The target was a putative antitoxin of the YdaS/YdaT family, from a toxin-antitoxin system in Oxalobacteraceae; the sequence may represent one domain of it. The binding site was largely helical, with nonpolar side chains interspersed among polar and charged ones.

Target sequence: MSPKSKSHTGIAAAVAAAGTQDKLAKDLGVTQPAVQKWCKQGWVPLMRAGQIEALYNISRTRLANPKIVALLGTTSKAAT

Starting nanobody (VHH): QVQLQESGGGLVQAGGSLRLSCAVSGSFSSIRVVDWYRQAPGKQRELVASLLHTGYALYADSVKGRFTITRDNAKNTVYLQMNSLKPEDTAVYYCHARPRPSSSRPPIPHYWGQGTQVTVSS

The predicted pose of the binder on its target:
Amino acid sequence: MSPKSKSHTGIAAAVAAAGTQDKLAKDLGVTQPAVQKWCKQGWVPLMRAGQIEALYNISRTRLANPKIVALLGTTSKAAT
Amino acid sequence: QVQLQESGGGLVQAGGSLRLSCAVSGSFSSIRVVDWYRQAPGKQRELVASLLHTGYALYADSVKGRFTITRDNAKNTVYLQMNSLKPEDTAVYYCHARPRPSSSRPPIPHYWGQGTQVTVSS
Repeated sequence: MSPKSKSHTGIAAAVAAAGTQDKLAKDLGVTQPAVQKWCKQGWVPLMRAGQIEALYNISRTRLANPKIVALLGTTSKAAT
Repeated sequence: QVQLQESGGGLVQAGGSLRLSCAVSGSFSSIRVVDWYRQAPGKQRELVASLLHTGYALYADSVKGRFTITRDNAKNTVYLQMNSLKPEDTAVYYCHARPRPSSSRPPIPHYWGQGTQVTVSS
């Protein structure tokens, strides 16, 4: 049992939507070990969070590092 | 189907600027992410910038503040404005696009341009 593997994390949702870590990796153009690392840490790099949001409709606020998510609330890139 | 054609590369002195273009033909409205990647000789290809269909742009730390990705919907073209260029920015730059997935079965298609060379001399 993974004590920090949250079934509600954005990366867990992305893996479920893709079906497997390998499929998600191929969709993103990254390696499966990179996806595995993201699953273990519970967040993904911001660029990948944005890409996953655009591809799978999973909010990047559920995907990105929580410290960065707080900054996104103050620097939203709406229409500019 | 979607086709991508890059242009705007060339030779420039350090500190200079270039603007790359990625002309998109075909179903531009189906595209959810347009990226720029670059690959220097002997290096792995790296993601430089992403433009999401919402208009939101994201950048690698190495180019933040110097590069800007934008699009012109009337021309179906995505641009990469590159300012304050450094010799380390020398690479072949590739435009890359991905559509919305329609299912979770096979990987989504990846559309690539042919690449455009950027050379930054000291």

Residues are numbered sequentially along each chain, without an antibody numbering scheme. All structures and outcomes were computed rather than measured, so every statement about binding is a prediction from a modelled interface.

At the start, the binder's CDR1 met target Q51 and L55, while CDR2 lay along target M47, G50, Q51, A54 and R60. CDR3 spanned the target from K23 and K26–L28 to L55 and Y56. Each trial altered the best design so far, called the parent.

## Trial 1: H110N

H110N, in CDR3, ranked far lower than the starting design. Histidine had hydrogen-bonded to the backbone of target K26 and D27, and the variant could not be placed reliably on the target. In this parent, the shorter asparagine may have been unable to hold the loop in position. The change was dropped.

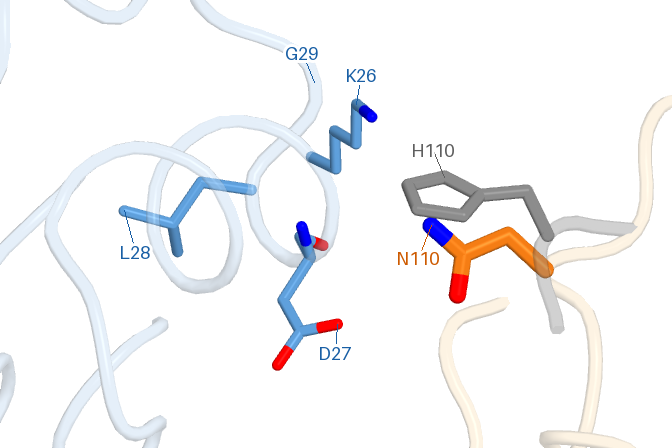
H110N laid onto the parent's pose, with the old side chain in gray, the new one in orange and target K26, D27, L28 and G29 in blue. Each close-up shows one of several predicted models, with close polar atoms joined by dashes; a bond that most other predictions lack is treated as absent in the text.

## Trial 2: L52A+S103N

Predicted affinity decreased sharply with L52A+S103N. Binder L52 in CDR2 had rested against target G50 and A54, whereas S103 in CDR3 only grazed target K23. No dependable binding arrangement emerged. Glycine and alanine leave room on a helix for a partner's side chain, which alanine was perhaps too small to fill, although neither change was tested alone. The parent stayed.

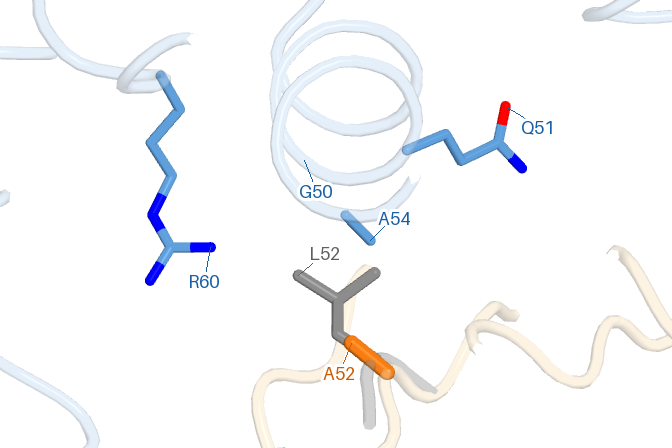
L52A superimposed on the parent's pose, beside target G50, Q51, A54 and R60.

## Trial 3: P99M+S104W

The CDR3 pair P99M+S104W was expected to hurt badly and was discarded. Binder P99 had only skimmed target L55, as S104 had target A17, A18 and K23, yet the variant's placement became uncertain. Such slight contacts do not explain the loss. Removing a rigid proline or adding a bulky tryptophan may have reshaped the loop.

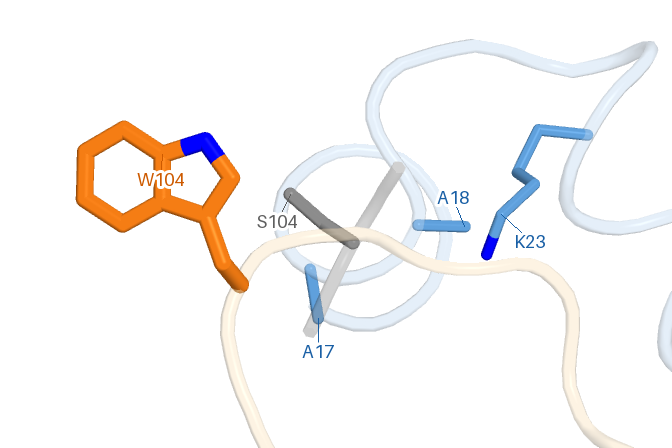
S104W laid onto the parent's pose, near target A17, A18 and K23.

## Trial 4: P107W

The modelled interface improved with P107W in CDR3. Both proline and tryptophan lay against target K23 and K26, so the partners were unchanged. The broad indole ring plausibly covered more of the lysines' hydrocarbon stems, and aromatic faces also suit nearby positive charges. This design became the parent.

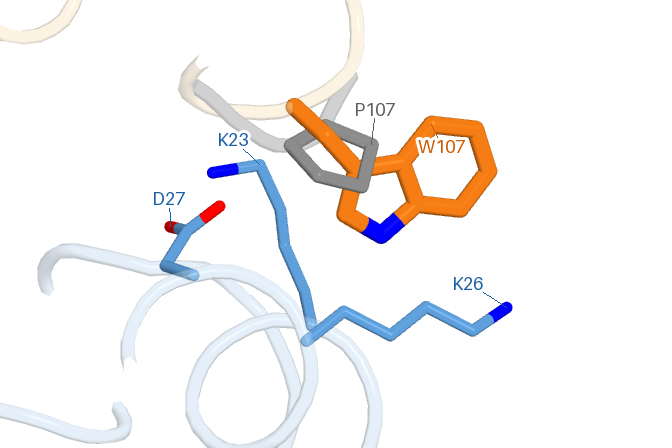
P107W with target K23, K26 and D27.

## Trial 5: R98M+H110N

R98M+H110N, both in CDR3, was expected to enhance affinity. Binder R98 had hydrogen-bonded to the backbone of target L28 and contacted L55, but its positive charge sat close to target R48. Methionine lay against target Q51 and L55 without that repulsion. Binder N110 kept the hydrogen bond to the target D27 backbone but not the one to K26. Binder S50 also lost its hydrogen bond to target Q51, and P101 its contact with target Y56.

Relief of the charge conflict probably outweighed these losses, though R98M was not tested alone. H110N had fared badly in the starting design, so its effect appeared to depend on the surrounding sequence. Both changes were carried forward.

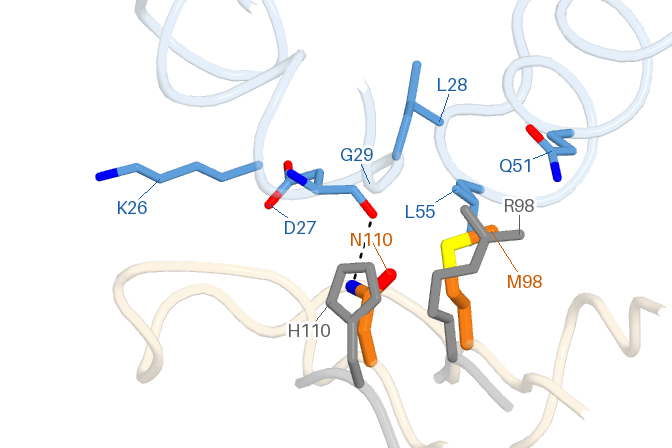
R98M+H110N with target K26, D27, L28, G29, Q51 and L55.

## Trial 6: L52I+M98Y

With L52I+M98Y, the design ranked far below its parent and was set aside. Binder L52 had covered target G50 and A54, and M98 had met target Q51 and L55; the variant had no well-defined position. Isoleucine branches nearer the backbone than leucine, and tyrosine is wider and stiffer than methionine, so either could have spoiled a close fit.

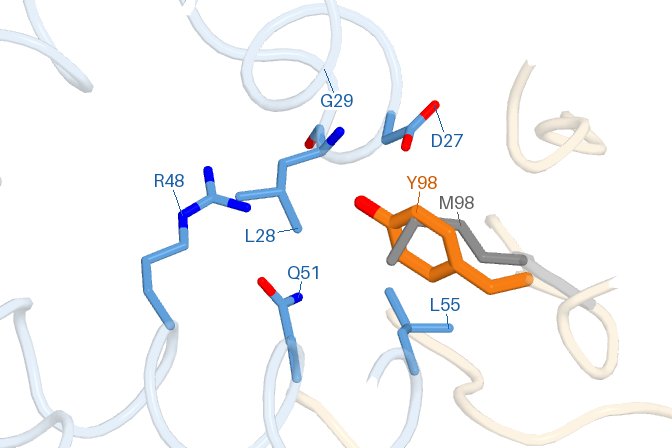
M98Y among target D27, L28, G29, R48, Q51 and L55.

## Trial 7: H53Y+Y56F

Predicted affinity increased with the CDR2 changes H53Y+Y56F. Binder position 53 still lay against target A54, and position 56 against target R60. Elsewhere, binder M98 gained contact with target L28, and I108 with target Y56, while P101 left target L55 and W107 left both target lysines. A larger ring at 53 or a less polar one at 56 may have seated the binder more favorably, but their contributions could not be separated. The pair joined the parent.

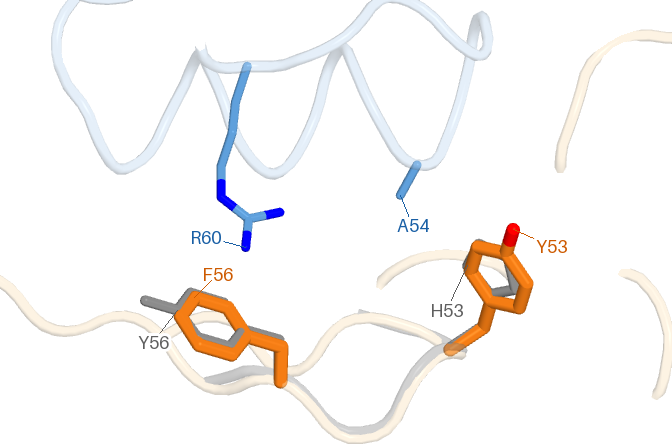
H53Y+Y56F beside target A54 and R60.

## Trial 8: Y59K+P106T

Y59K+P106T made the modelled interface deteriorate greatly and was not kept. Binder position 59 in CDR2 remained at the fringe of target M47, while position 106 in CDR3 still brushed target K23 but no longer D27. Binder M98 lost target L28, although P101 regained target L55 and W107 regained K23. These shifts hardly account for so large a drop. Binder Y59 may have supported the nanobody's own structure, or P106 the shape of CDR3.

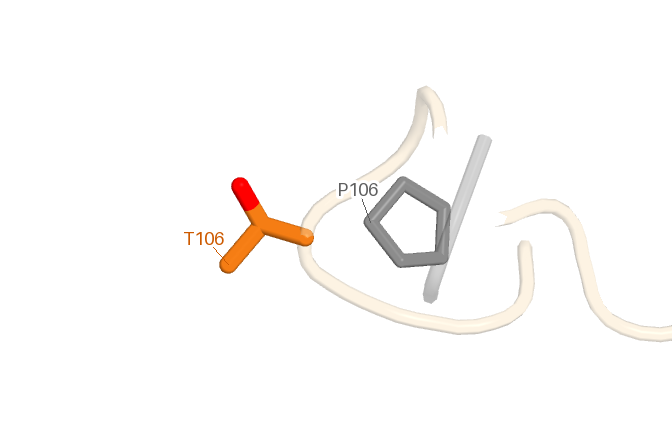
P106T, with the parent binder laid onto the variant's pose and no target residue close enough to draw.

## Trial 9: L52H+Y53S

L52H+Y53S was expected to reduce affinity severely, leaving the parent in place. These CDR2 neighbors had together covered target G50 and A54, and without them the binder's orientation was unresolved. Those small target residues offer no side-chain hydrogen-bond partners, so polar histidine and serine were probably poor substitutes.

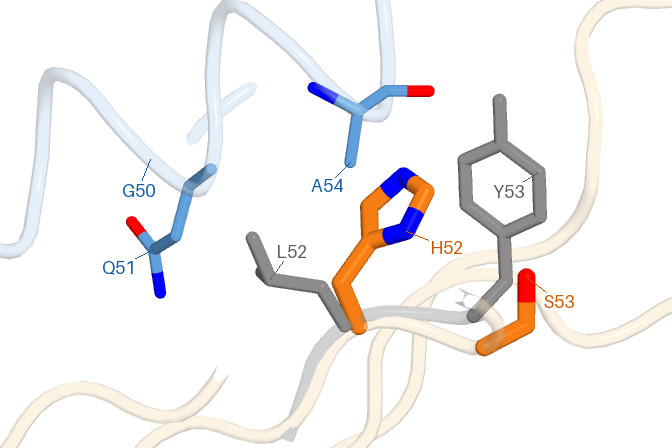
L52H+Y53S overlaid on the parent's pose, with target G50, Q51 and A54.

## Trial 10: L58F+S102T

The variant L58F+S102T ranked lower and was dropped. In CDR2, binder L58 had contacted target M47, and phenylalanine also reached L46, G50 and R60. Binder S50 regained its hydrogen bond to target Q51, but F56 lost target R60. Position 102 in CDR3 had no consistent partner before or after. The new ring may have crowded F56 aside, so that touching more residues did not mean a better fit.

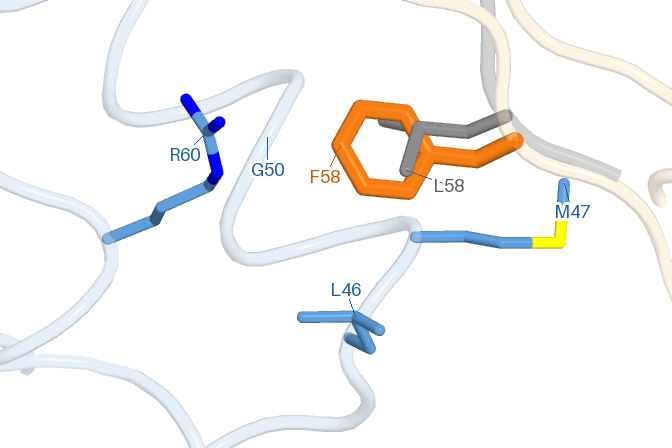
L58F with target L46, M47, G50 and R60.

## Trial 11: P101L+N110Q

A large decrease in predicted affinity followed P101L+N110Q, and neither CDR3 change was retained. Binder P101 had leaned on target Y56, and N110 had hydrogen-bonded to the target D27 backbone. The variant yielded no trustworthy complex. Leucine may have loosened the loop, or glutamine's extra carbon may have carried the amide past its partner.

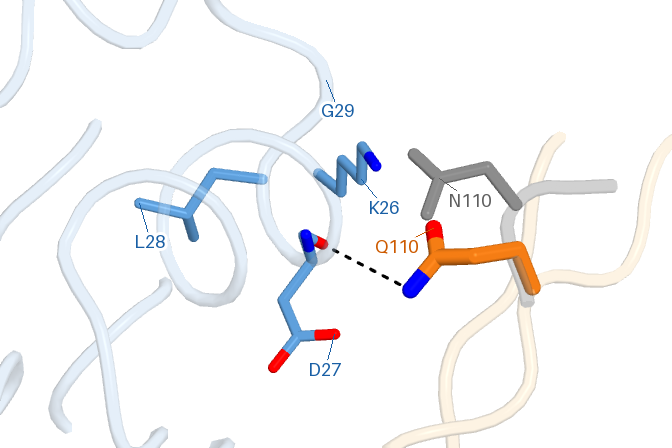
N110Q near target K26, D27, L28 and G29.

## Trial 12: L58S

On its own, L58S was expected to hurt. Serine made only glancing contact with target M47, where leucine had sat firmly. Binder I108 also lost target Y56, while P101 picked up target L55 and W107 picked up K26. A small polar residue probably left the nonpolar methionine less well covered, and the parent kept its leucine.

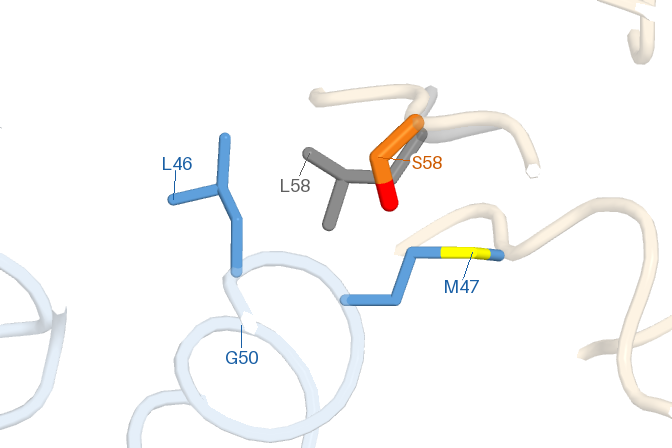
L58S beside target L46, M47 and G50.

## Trial 13: V33Y

V33Y in CDR1 ranked much lower and was rejected. Valine had nestled against target Q51 and L55 in the middle of the site, and with tyrosine no convincing placement was found. The likeliest reading was that the space could not accommodate a large ring.

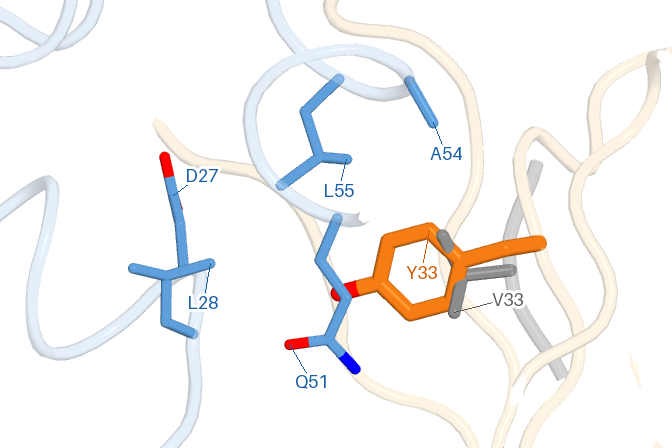
V33Y among target D27, L28, Q51, A54 and L55.

## Trial 14: S50T

Predicted affinity was essentially unchanged by S50T in CDR2. Serine had been at the edge of contact with target M47 and Q51, whereas threonine, with its added methyl group, settled against M47. Binder L47, P101 and W107 gained target R48, L55 and K23, respectively, while M98 lost target L28 and I108 lost target Y56. Gains and losses seemed to cancel, and the parent kept serine.

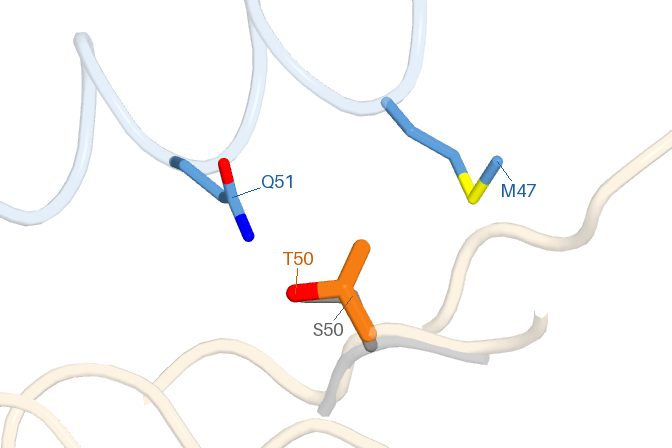
S50T with target M47 and Q51.

## Trial 15: F56W+I108Y

The modelled interface deteriorated markedly with F56W+I108Y, which was discarded. Tryptophan preserved the CDR2 contact with target R60. In CDR3, however, I108 had lain against target D27, L55 and Y56 and hydrogen-bonded to D27 through its own backbone, whereas tyrosine made no lasting contact. Binder R32 also lost target A54. Renewed contacts from binder S50, P101 and W107 did not compensate. The pattern suggested that tyrosine could not fit isoleucine's place, though that change was not isolated.

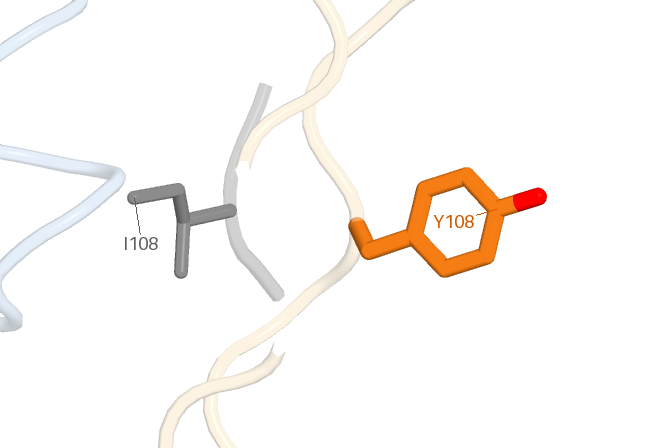
I108Y, with the parent binder laid onto the variant's pose and no target residue near enough to show.

## Trial 16: L58V+Y59F

L58V+Y59F, both in CDR2, was expected to reduce affinity greatly and was not adopted. Valine kept target M47 and added L46, while position 59 still only skirted M47. Binder M98 lost target L28, and P101 gained target L55. The contacts left the size of the drop unexplained. As in trial 8, binder Y59 had been replaced, hinting at a structural role without establishing one.

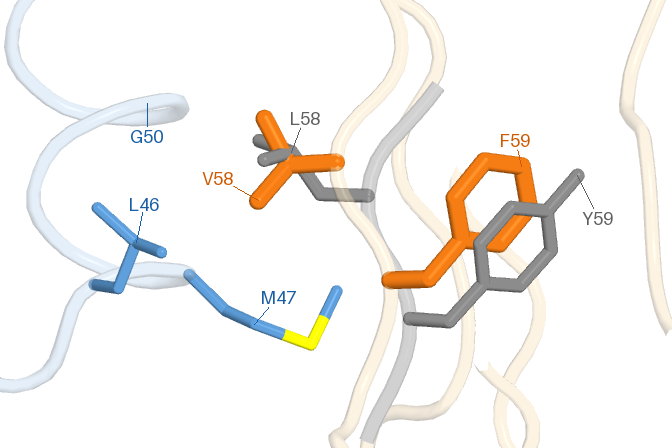
L58V+Y59F near target L46, M47 and G50.

## Trial 17: L52Q+Y53H

L52Q+Y53H ranked far lower, and the parent stood. The old side chains had covered target G50 and A54, and the variant could not be positioned with any certainty. Histidine at binder position 53 had been compatible with earlier parents, so suspicion fell mainly on placing a polar glutamine over this nonpolar patch.

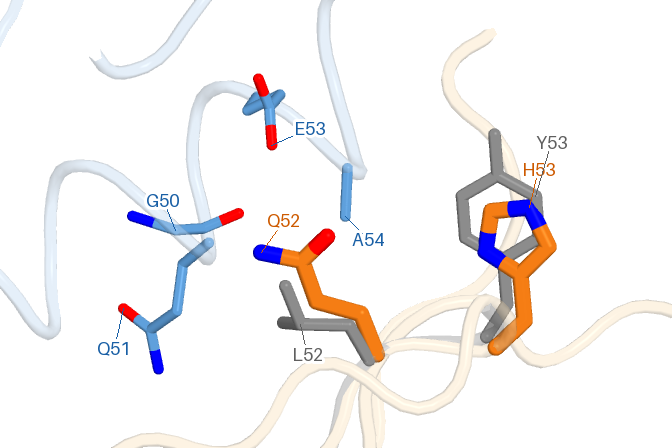
L52Q+Y53H laid onto the parent's pose, with target G50, Q51, E53 and A54.

## Trial 18: F56L+L58G

Predicted affinity decreased with F56L+L58G. Binder F56 had rested on target R60, and L58 on target M47, but their smaller replacements scarcely reached those partners. CDR2 probably buried less of the target as a result, and neither change was kept.

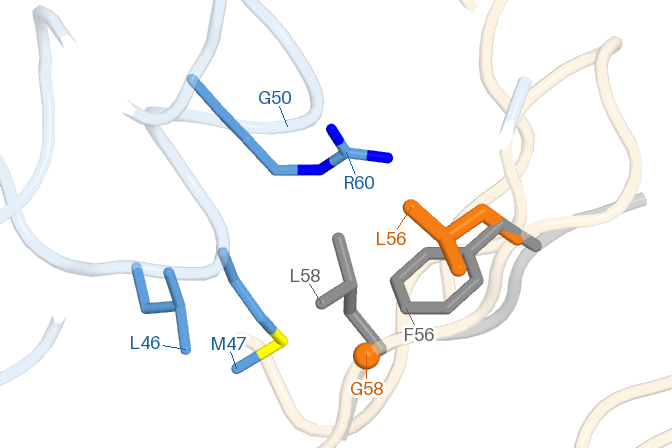
F56L+L58G with target L46, M47, G50 and R60.

## The final design and what the predictions favored

The best design came from trial 7 and carried H53Y+Y56F+R98M+P107W+H110N. It ranked far higher than the start, and its interface was modelled with confidence.

Final sequence: QVQLQESGGGLVQAGGSLRLSCAVSGSFSSIRVVDWYRQAPGKQRELVASLLYTGFALYADSVKGRFTITRDNAKNTVYLQMNSLKPEDTAVYYCHAMPRPSSSRPWIPNYWGQGTQVTVSS

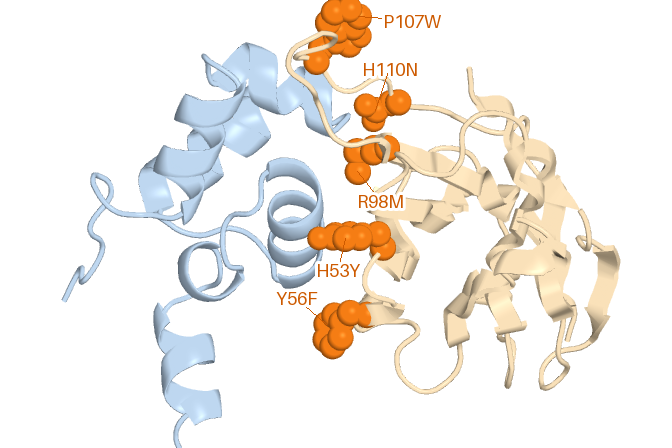
The whole final complex, with the target in pale blue, the binder in pale orange and side chains that differ from the start as orange spheres.

The predictions favored a closely fitted nonpolar center. Binder V33 and M98 met target Q51 and L55, with M98 also reaching L28, while I108 lay against target D27, L55 and Y56. In CDR2, leucine at 52 covered target G50 and A54, aromatic rings at 53 and 56 met target A54 and R60, and leucine at 58 suited target M47. Tryptophan at 107 was expected to help when introduced, although its lysine contacts did not persist in the final model.

Hydrogen bonds completed the interface: binder R32 to the target A54 backbone, D35 to target Q51, framework Y37 to target R48, and both N110 and the I108 backbone to target D27.

The predictions argued against tyrosine at binder position 33 and serine at 58. Less directly, because the evidence came from paired changes, they disfavored replacing binder L52 or Y59, removing the prolines at 99, 101 or 106, putting tyrosine at 98 or 108, and placing a positive charge beside target R48.